Side-chain substitutions in a minibinder against human anosmin-1

The target, a fibronectin type-III domain of anosmin-1, has the sequence: APANLRLANSTVNSDGSVTVTIVWDLPEEPDIPVHHYKVFWSWMVSSKSLVPTKKKRRKTTDGFQNSVILEKLQPDCDYVVELQAITYWGQTRLKSAKVSLHFTSTHAT

The starting binder, a helical protein of 80 residues, has the sequence: GLRRAIRELRRLLRQIRRAGASERHQEMVRRALRAVMRGGDVFRAILILMRAAEEAPPKVRRHVERSIRRLIPIHQRMNN

Predicted structure:
């Protein structure tokens, strides 16, 4: 499983949206055969009906990456980020356990 | 699950020692064993072994590849 998932940076864009940089540690060994990472993030949204709705988004990064930028986040919002490594042994697809990070996004100024 | 993965990795270490594996490859198997013993991380152990298989001479590689094939179903059962 990926290690030390953490928030490295957070900025508020001119349109009021938030961009965050999430980082994790690579193993000490430089030639790790991770094919790619799956990154999920989710948050709760209040609707006009007043029933909270969970939103979830995903993206992938190359296996040599130790960071990802998430864009168009809501300000002052609680997020759960999940990270999972994906690799292949021949035709067999292998998934790591997911690791998670919880944070509250930066409020708009 | 976890106990089977530990037994497999200990068996692998003995097998590659008998096959004349370098200290580097023996240490990679020990690192894989520690990943399982400390954190139950069979996925990481498989990754370490996959890299060892890429580097190893054929005799050692065959042992490592067989261990990967045995570890995969153990990992999948632990993570489903």
């Amino acid at each position: 499983a990926p290690a030390n998932l953490r928030l490295a940076n957070s900025t508020v864009n001119s349109d009021g949206s938030v961009t965050v940089t999430i980082v994790w540690d690579l193993p000490e060994e430089p030639d790790i055969p991770v094919h790619h990472y799956k990154v999920f993030w989710s948050w709760m949204v209040s609707s006009k009906s007043l029933v909270p709705t969970k939103k979830k988004r995903r993206k992938t990064t190359d296996g040599f990456q130790n960071s990802v930028i998430l864009e168009k986040l809501q300000p002052d919002c609680d997020y759960v980020v999940e990270l999972q490594a994906i690799t292949y042994w021949g035709q067999t697809r292998l998934k790591s356990a997911k690791v998670s990070l919880h944070f509250t996004s930066t409020h708009a100024t | 699950g976890l106990r089977r993965a530990i037994r497999e990795l200990r068996r692998l270490l003995r097998q590659i020692r008998r096959a004349g594996a370098s200290e580097r490859h023996q240490e990679m198997v020990r690192r894989a064993l520690r990943a399982v013993m400390r954190g139950g991380d069979v996925f990481r152990a498989i990754l370490i072994l996959m890299r060892a298989a890429e580097e190893a001479p054929p005799k050692v590689r065959r042992h490592v590849e067989r261990s990967i094939r045995r570890l995969i179903p153990i990992h999948q059962r632990m993570n489903n």

The site on the target combines strand residues, including Ala85, Thr87, Trp89, Leu94 and Lys95, with loop residues Ala1, Glu29 to Val34, Ser96 and Ala97. The starting binder meets it mainly through helices 3 and 4. All structures and outcomes here come from computation, and none reflects a measured affinity. Each variant is built on, and compared with, the best design so far, called the working design.

1. H75L replaces a histidine in binder helix 4 that hydrogen-bonds to the backbone of target Lys95. Introduced into the working design, it produces a predicted gain in binding. The leucine rests against target Leu94, and this nonpolar contact apparently outweighs the lost hydrogen bond. H75L is carried forward.

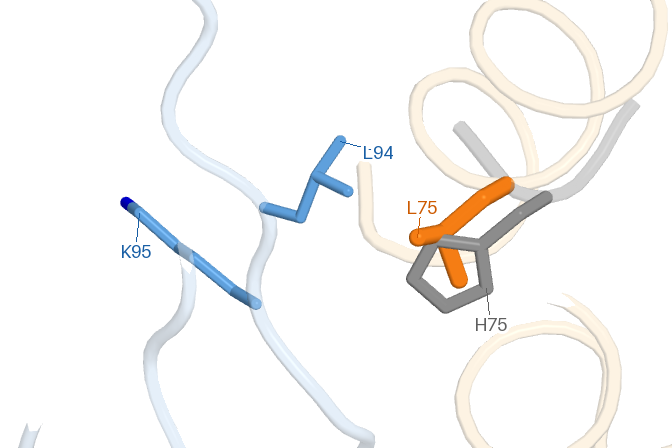
H75L beside target Leu94 and Lys95, with the old side chain gray, the new one orange and target residues blue. Throughout, dashed lines are the polar contacts of just the one model drawn; the text follows the consensus of the predictions, so the two can differ.

2. F43P, I48T and E65K come together. In helix 3, Phe43 lies against target Val34, Ala85, Thr87 and Leu94 to Ser96, while Ile48 grazes target Asp31; Glu65, in helix 4, meets target Trp89. With these substitutions, the binder is predicted to bind far less avidly. No reliable complex emerges. Proline, which removes the aromatic ring and tends to disrupt helices, is the likeliest cause, though it is not isolated.

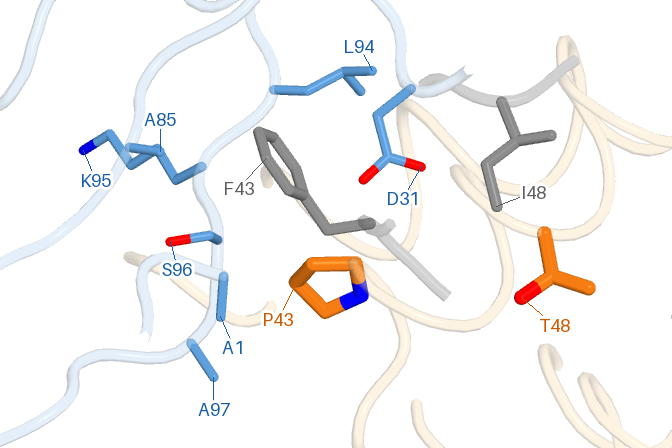
F43P and I48T near target Asp31, Ala85 and Leu94 to Ala97.

3. I68L and Q76N alter helix 4, where Ile68 contacts target Trp89 and Gln76 brushes target Thr92 and Arg93. Of the working design and this variant, neither is predicted to bind better. Leucine keeps the tryptophan contact and asparagine makes no lasting one, suggesting some tolerance at both positions. Binder Arg44 gains a salt bridge to target Glu29 without net benefit, and the working design stands.

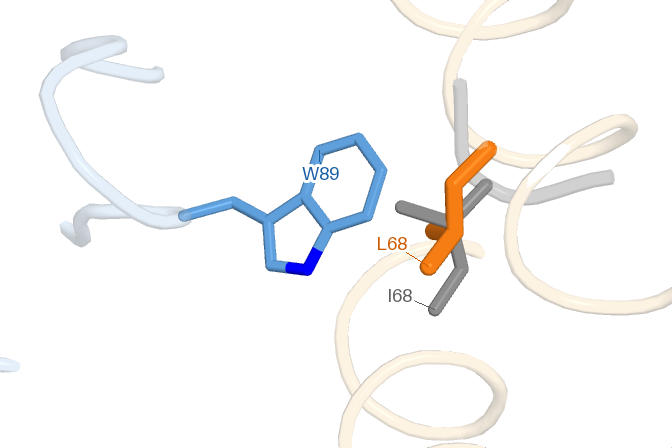
I68L beside target Trp89.

4. R31L and R51G remove two binder arginines: Arg31, in helix 2, now only skims target Pro30, while Arg51, in helix 3, lies against target Pro30 and Ile32. The predicted effect is that binding gets stronger. Leu31 and binder Met28 settle onto Pro30, while binder Leu47 and Met50 gain target Val34 and Thr87, respectively. Gly51 scarcely reaches Ile32. Shedding long, charged side chains may let the loop sit closer, although neither substitution can be credited alone. Both are kept.

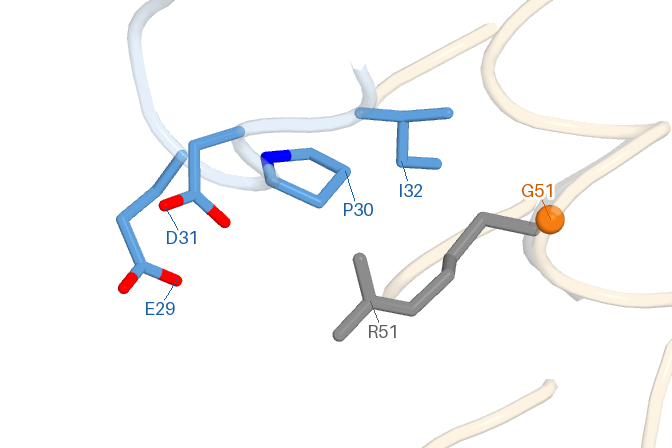
R51G beside target Glu29 to Ile32.

5. M50V, E65M and I68F change binder residues that all contact target Trp89, with Met50 also touching target Thr87. Together they produce a large predicted loss in binding. The model finds no dependable arrangement of the two chains. Shortening one side chain while enlarging another may spoil the fit around the tryptophan.

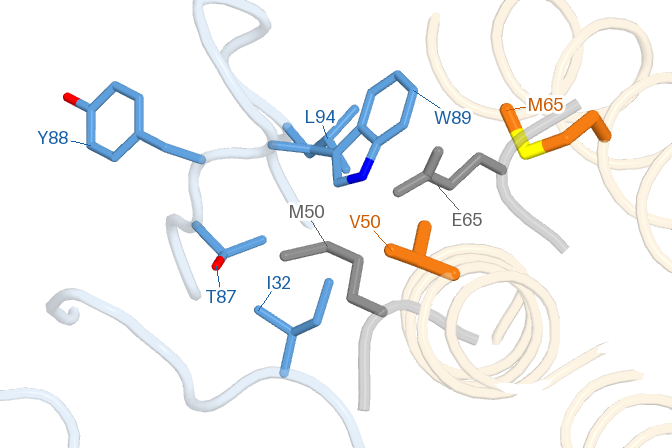
M50V and E65M near target Ile32, Thr87 to Trp89 and Leu94.

6. I48F, R69Q and Q76E replace binder Ile48, now at the edge of target Pro30, Arg69, against target Trp89, and Gln76, just touching target Thr92. With this set, the binder is expected to bind less avidly. Gln69 keeps Trp89, Glu76 has no stable partner, and Phe48 only grazes target Glu29. Binder Met28 and Leu31 leave Pro30 and Leu47 leaves target Val34, so looser packing on the loop is a plausible cause.

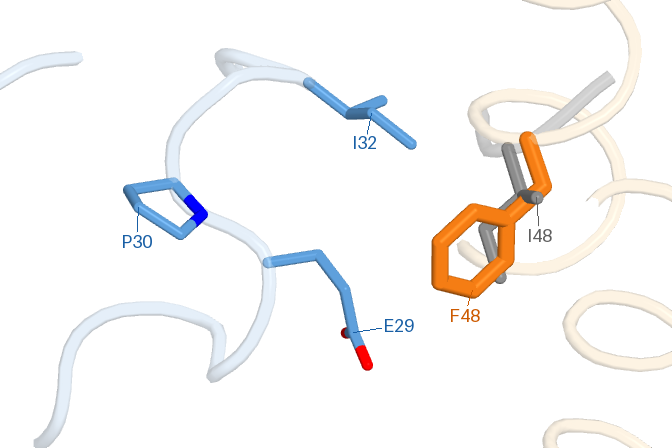
I48F near target Glu29, Pro30 and Ile32.

7. D41E lengthens a binder loop aspartate that hydrogen-bonds to the backbone of target Ala1, and I48L reshapes the side chain bordering target Pro30. Of the two designs, the better predicted binder is the working design. Glu41 loses the hydrogen bond. Leu48 reaches target Glu29 and Ile32, but binder Met28 and Leu31 lose Pro30. Even these conservative changes seem to disturb the fit.

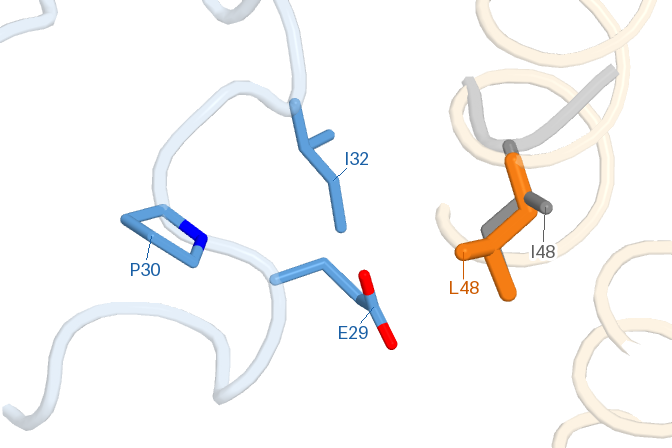
I48L near target Glu29, Pro30 and Ile32.

8. R44I, L75A and N79A replace binder Arg44, which has no steady partner, Leu75, against target Leu94, and Asn79, hydrogen-bonded to the backbone of target Lys95. The computed effect is that binding gets much weaker. Ile44 finds target Pro27, Ala79 touches Lys95, and Ala75 loses Leu94. Binder Gln76 takes over both the Leu94 contact and the hydrogen bond, yet contacts with target Pro30 and Val34 are lost, suggesting an unfavorable shift of the binder.

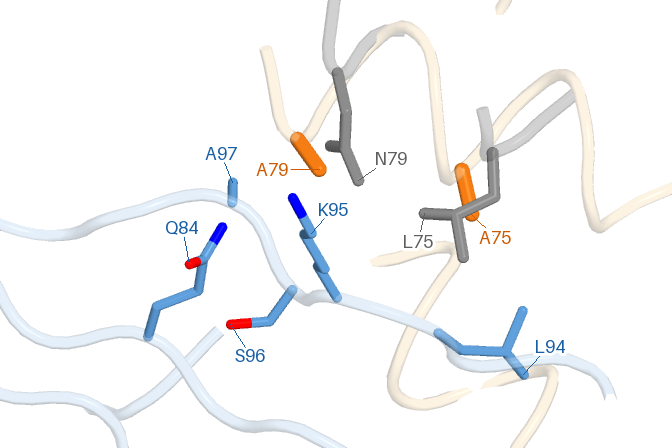
N79A and L75A near target Gln84 and Leu94 to Ala97.

9. F43I, made alone, replaces the binder ring lying among target Val34, Ala85, Thr87 and Leu94 to Ser96. It produces a large predicted loss in binding. No convincing complex forms. Hydrophobicity alone is evidently insufficient: the smaller, branched isoleucine probably cannot cover the same surface.

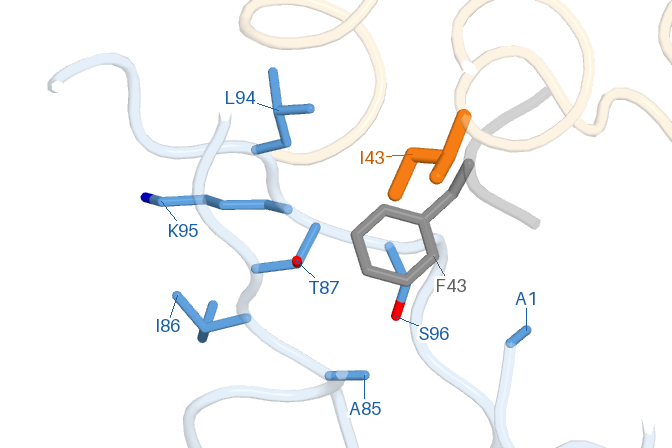
F43I near target Ala1, Ala85 to Thr87 and Leu94 to Ser96.

10. F43Y adds a hydroxyl to that same ring, and E65V shortens a binder side chain touching target Trp89. With both, the binder is predicted to bind far less avidly. Tyr43 hydrogen-bonds to target Thr87 but loses target Val34, while Val65 keeps Trp89. Binder Leu47 and Met50 lose Val34 and Thr87, respectively. The hydroxyl may crowd this patch, though E65V could also contribute.

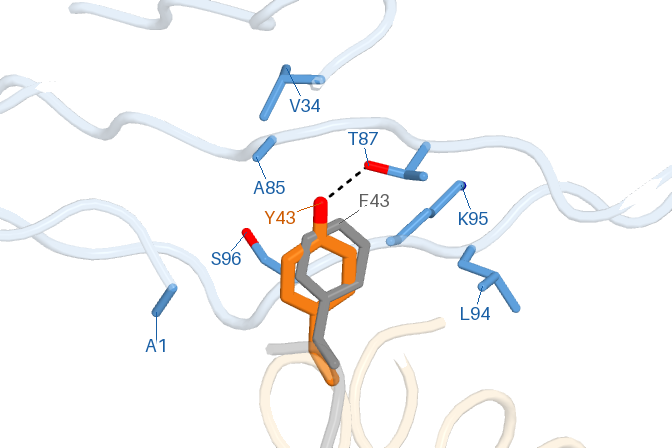
F43Y among target Val34, Ala85, Thr87 and Leu94 to Ser96.

11. M50W enlarges the binder methionine that spans target Thr87 and Trp89. Of the working design and the variant, the working design is expected to bind better. The indole touches target Ile32, Tyr88 and Trp89 but gives up Thr87, and binder Leu47 loses target Val34. A flexible, unbranched chain seems to fit this space better than a bulky ring.

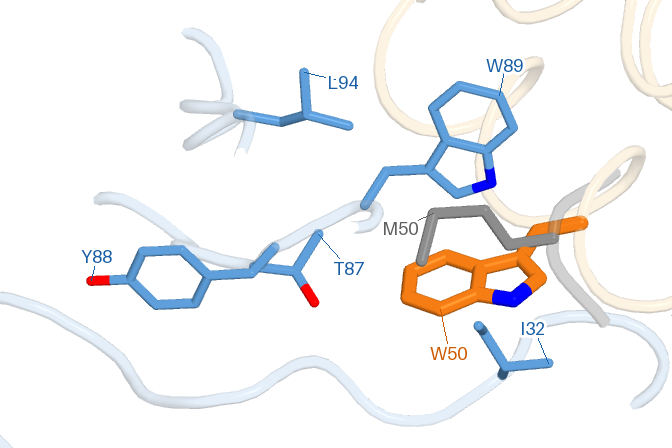
M50W among target Ile32, Thr87 to Trp89 and Leu94.

12. L31F and R44F put aromatic rings in place of binder Leu31, on target Pro30, and Arg44, which lacks a stable contact. The expected effect is that binding gets weaker. Phe31 meets target Glu29 and Pro30, and Phe44 meets target Pro27. However, binder Met28 loses Pro30, and Phe43 and Leu47 lose target Val34, as though the rings prop the loop away.

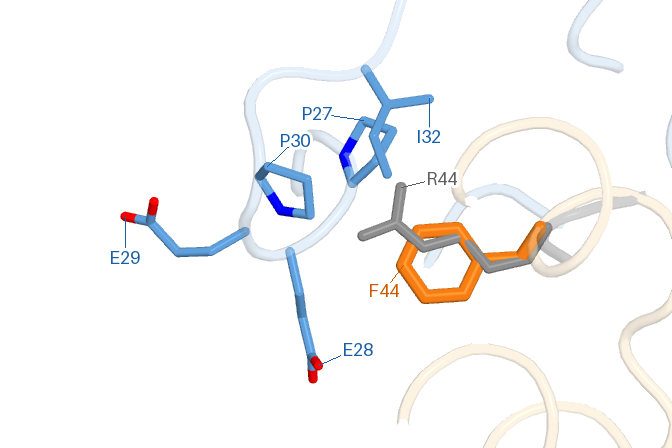
R44F beside target Pro27 to Pro30 and Ile32.

13. E65F and R69I replace two charged binder residues that lie against target Trp89. They produce a predicted loss in binding. Phe65 retains the contact, Ile69 nearly loses it, and binder Met50 leaves target Thr87. The original long, flexible chains may flank the indole better while keeping their charges in solvent.

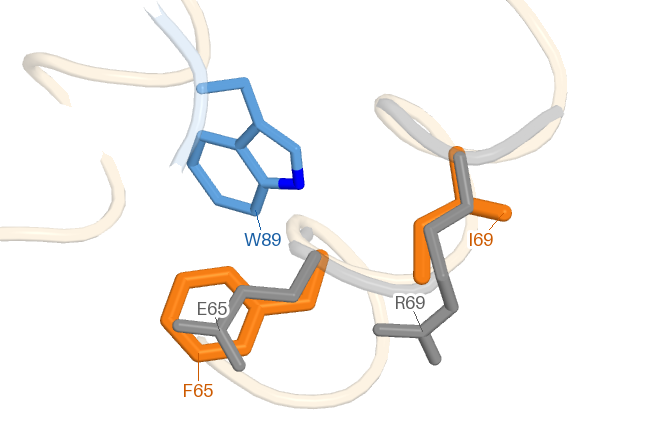
E65F and R69I beside target Trp89.

14. I48E introduces an acid where binder Ile48 lightly touches target Pro30. With it, the binder is predicted to bind less avidly. Glu48 lies close to target Glu29, binder Met28 and Leu31 lose Pro30, and Phe43 loses target Val34. Repulsion from the acidic loop is a reasonable inference, though the uncharged replacements tried here also accompany losses, so shape may matter too.

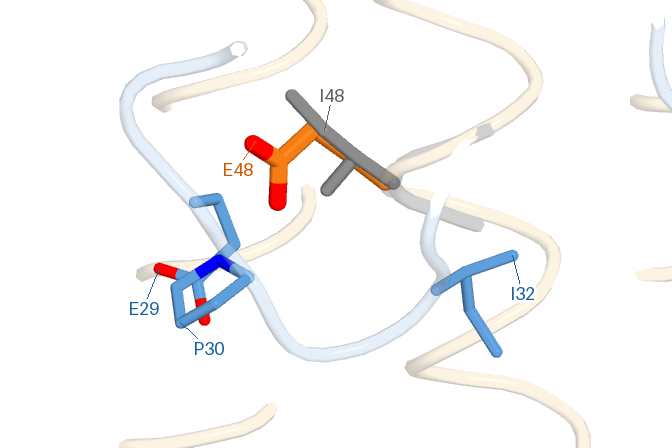
I48E near target Glu29, Pro30 and Ile32.

15. D41S and N79D change the binder residues that hydrogen-bond to the backbone of target Ala1 and Lys95, respectively. Of the two designs, the working design is predicted to bind far better. Both bonds give way to glancing contacts. Serine may be too short, and aspartate lacks asparagine's hydrogen-bond donor, but their effects cannot be separated.

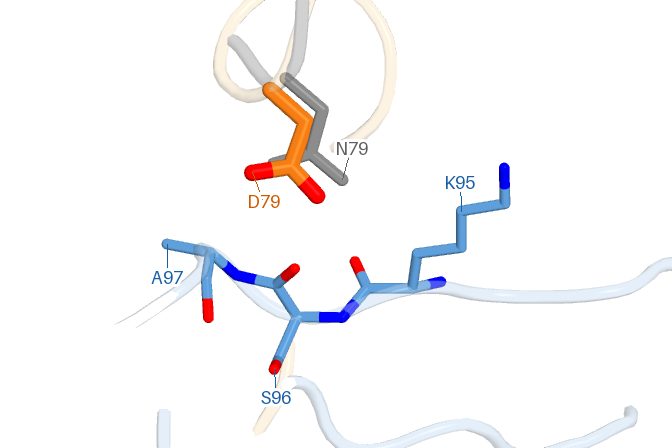
N79D beside target Lys95, Ser96 and Ala97.

16. D41Y, I48W and R69M replace binder Asp41, bonded to target Ala1, Ile48, bordering target Pro30, and Arg69, against target Trp89. The modelled effect is that binding gets much weaker. Tyr41 has no lasting contact, while Met69 keeps Trp89. Trp48 lies on target Pro30 and Asp31, but binder Leu47 loses target Ile32 and Val34. The missing hydrogen bond and added bulk may both contribute.

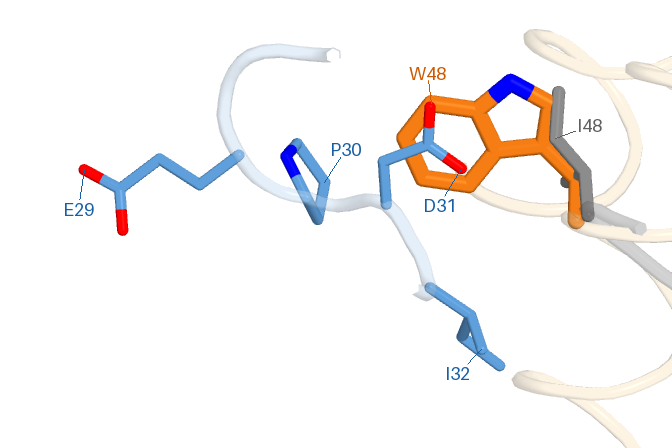
I48W beside target Glu29 to Ile32.

17. Q15E, L47M and A52L change binder Leu47, which contacts target Ile32 and Val34, along with Gln15 in helix 1 and Ala52 in helix 3, neither in steady contact. Together they produce a predicted gain in binding. Met47 keeps both partners and adds target Thr87, which binder Met50 relinquishes; Glu15 and Leu52 still make no steady contact. Methionine's reach may explain the gain, although indirect effects of the others remain possible. All three are kept.

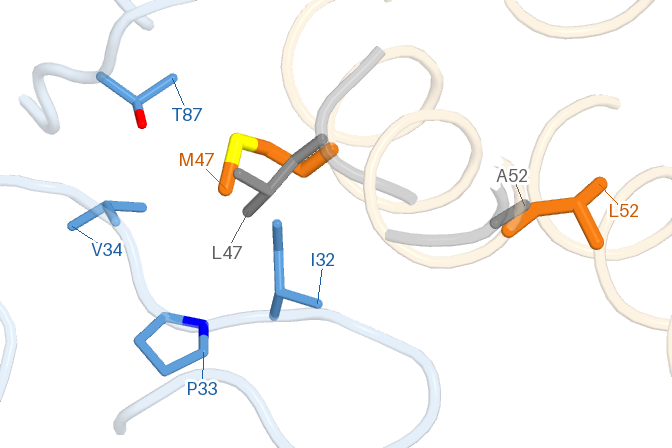
L47M and A52L near target Ile32 to Val34 and Thr87.

The best design overall carries Q15E, R31L, L47M, R51G, A52L and H75L. Its interface is modelled with confidence, and it is predicted to bind far better than the starting binder. Its sequence is: GLRRAIRELRRLLREIRRAGASERHQEMVRLALRAVMRGGDVFRAIMILMGLAEEAPPKVRRHVERSIRRLIPILQRMNN

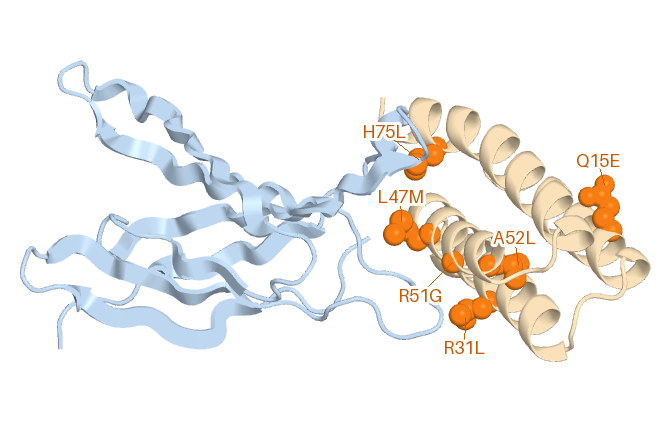
The final complex, with the target pale blue, the binder pale orange and side chains differing from the start as orange spheres.

Against this target, the predictions favor a closely fitted nonpolar core. Binder position 43 is best served by phenylalanine, over target Ala85, Thr87 and Leu94, with flexible methionines at 47 and 50 reaching from the target's Ile32 and Val34 toward Thr87 and Trp89. Binder Glu65, Ile68 and Ile72 surround Trp89, and leucine at 75 covers Leu94. Binder Met28 and Leu31 hold target Pro30, a fit that arrives together with glycine at 51.

At the margins, the favored designs keep binder Asp41 and Asn79 for their hydrogen bonds to the target backbone. In the final model, binder Arg24 and Arg44 also form salt bridges with target Glu29 and Asp31, respectively, though their value is not tested separately. The predictions argue against replacing Phe43, placing an acid at 48, or adding bulky rings at 50 and beside the acidic loop, where new contacts repeatedly come at the expense of those with target Pro30 or Val34.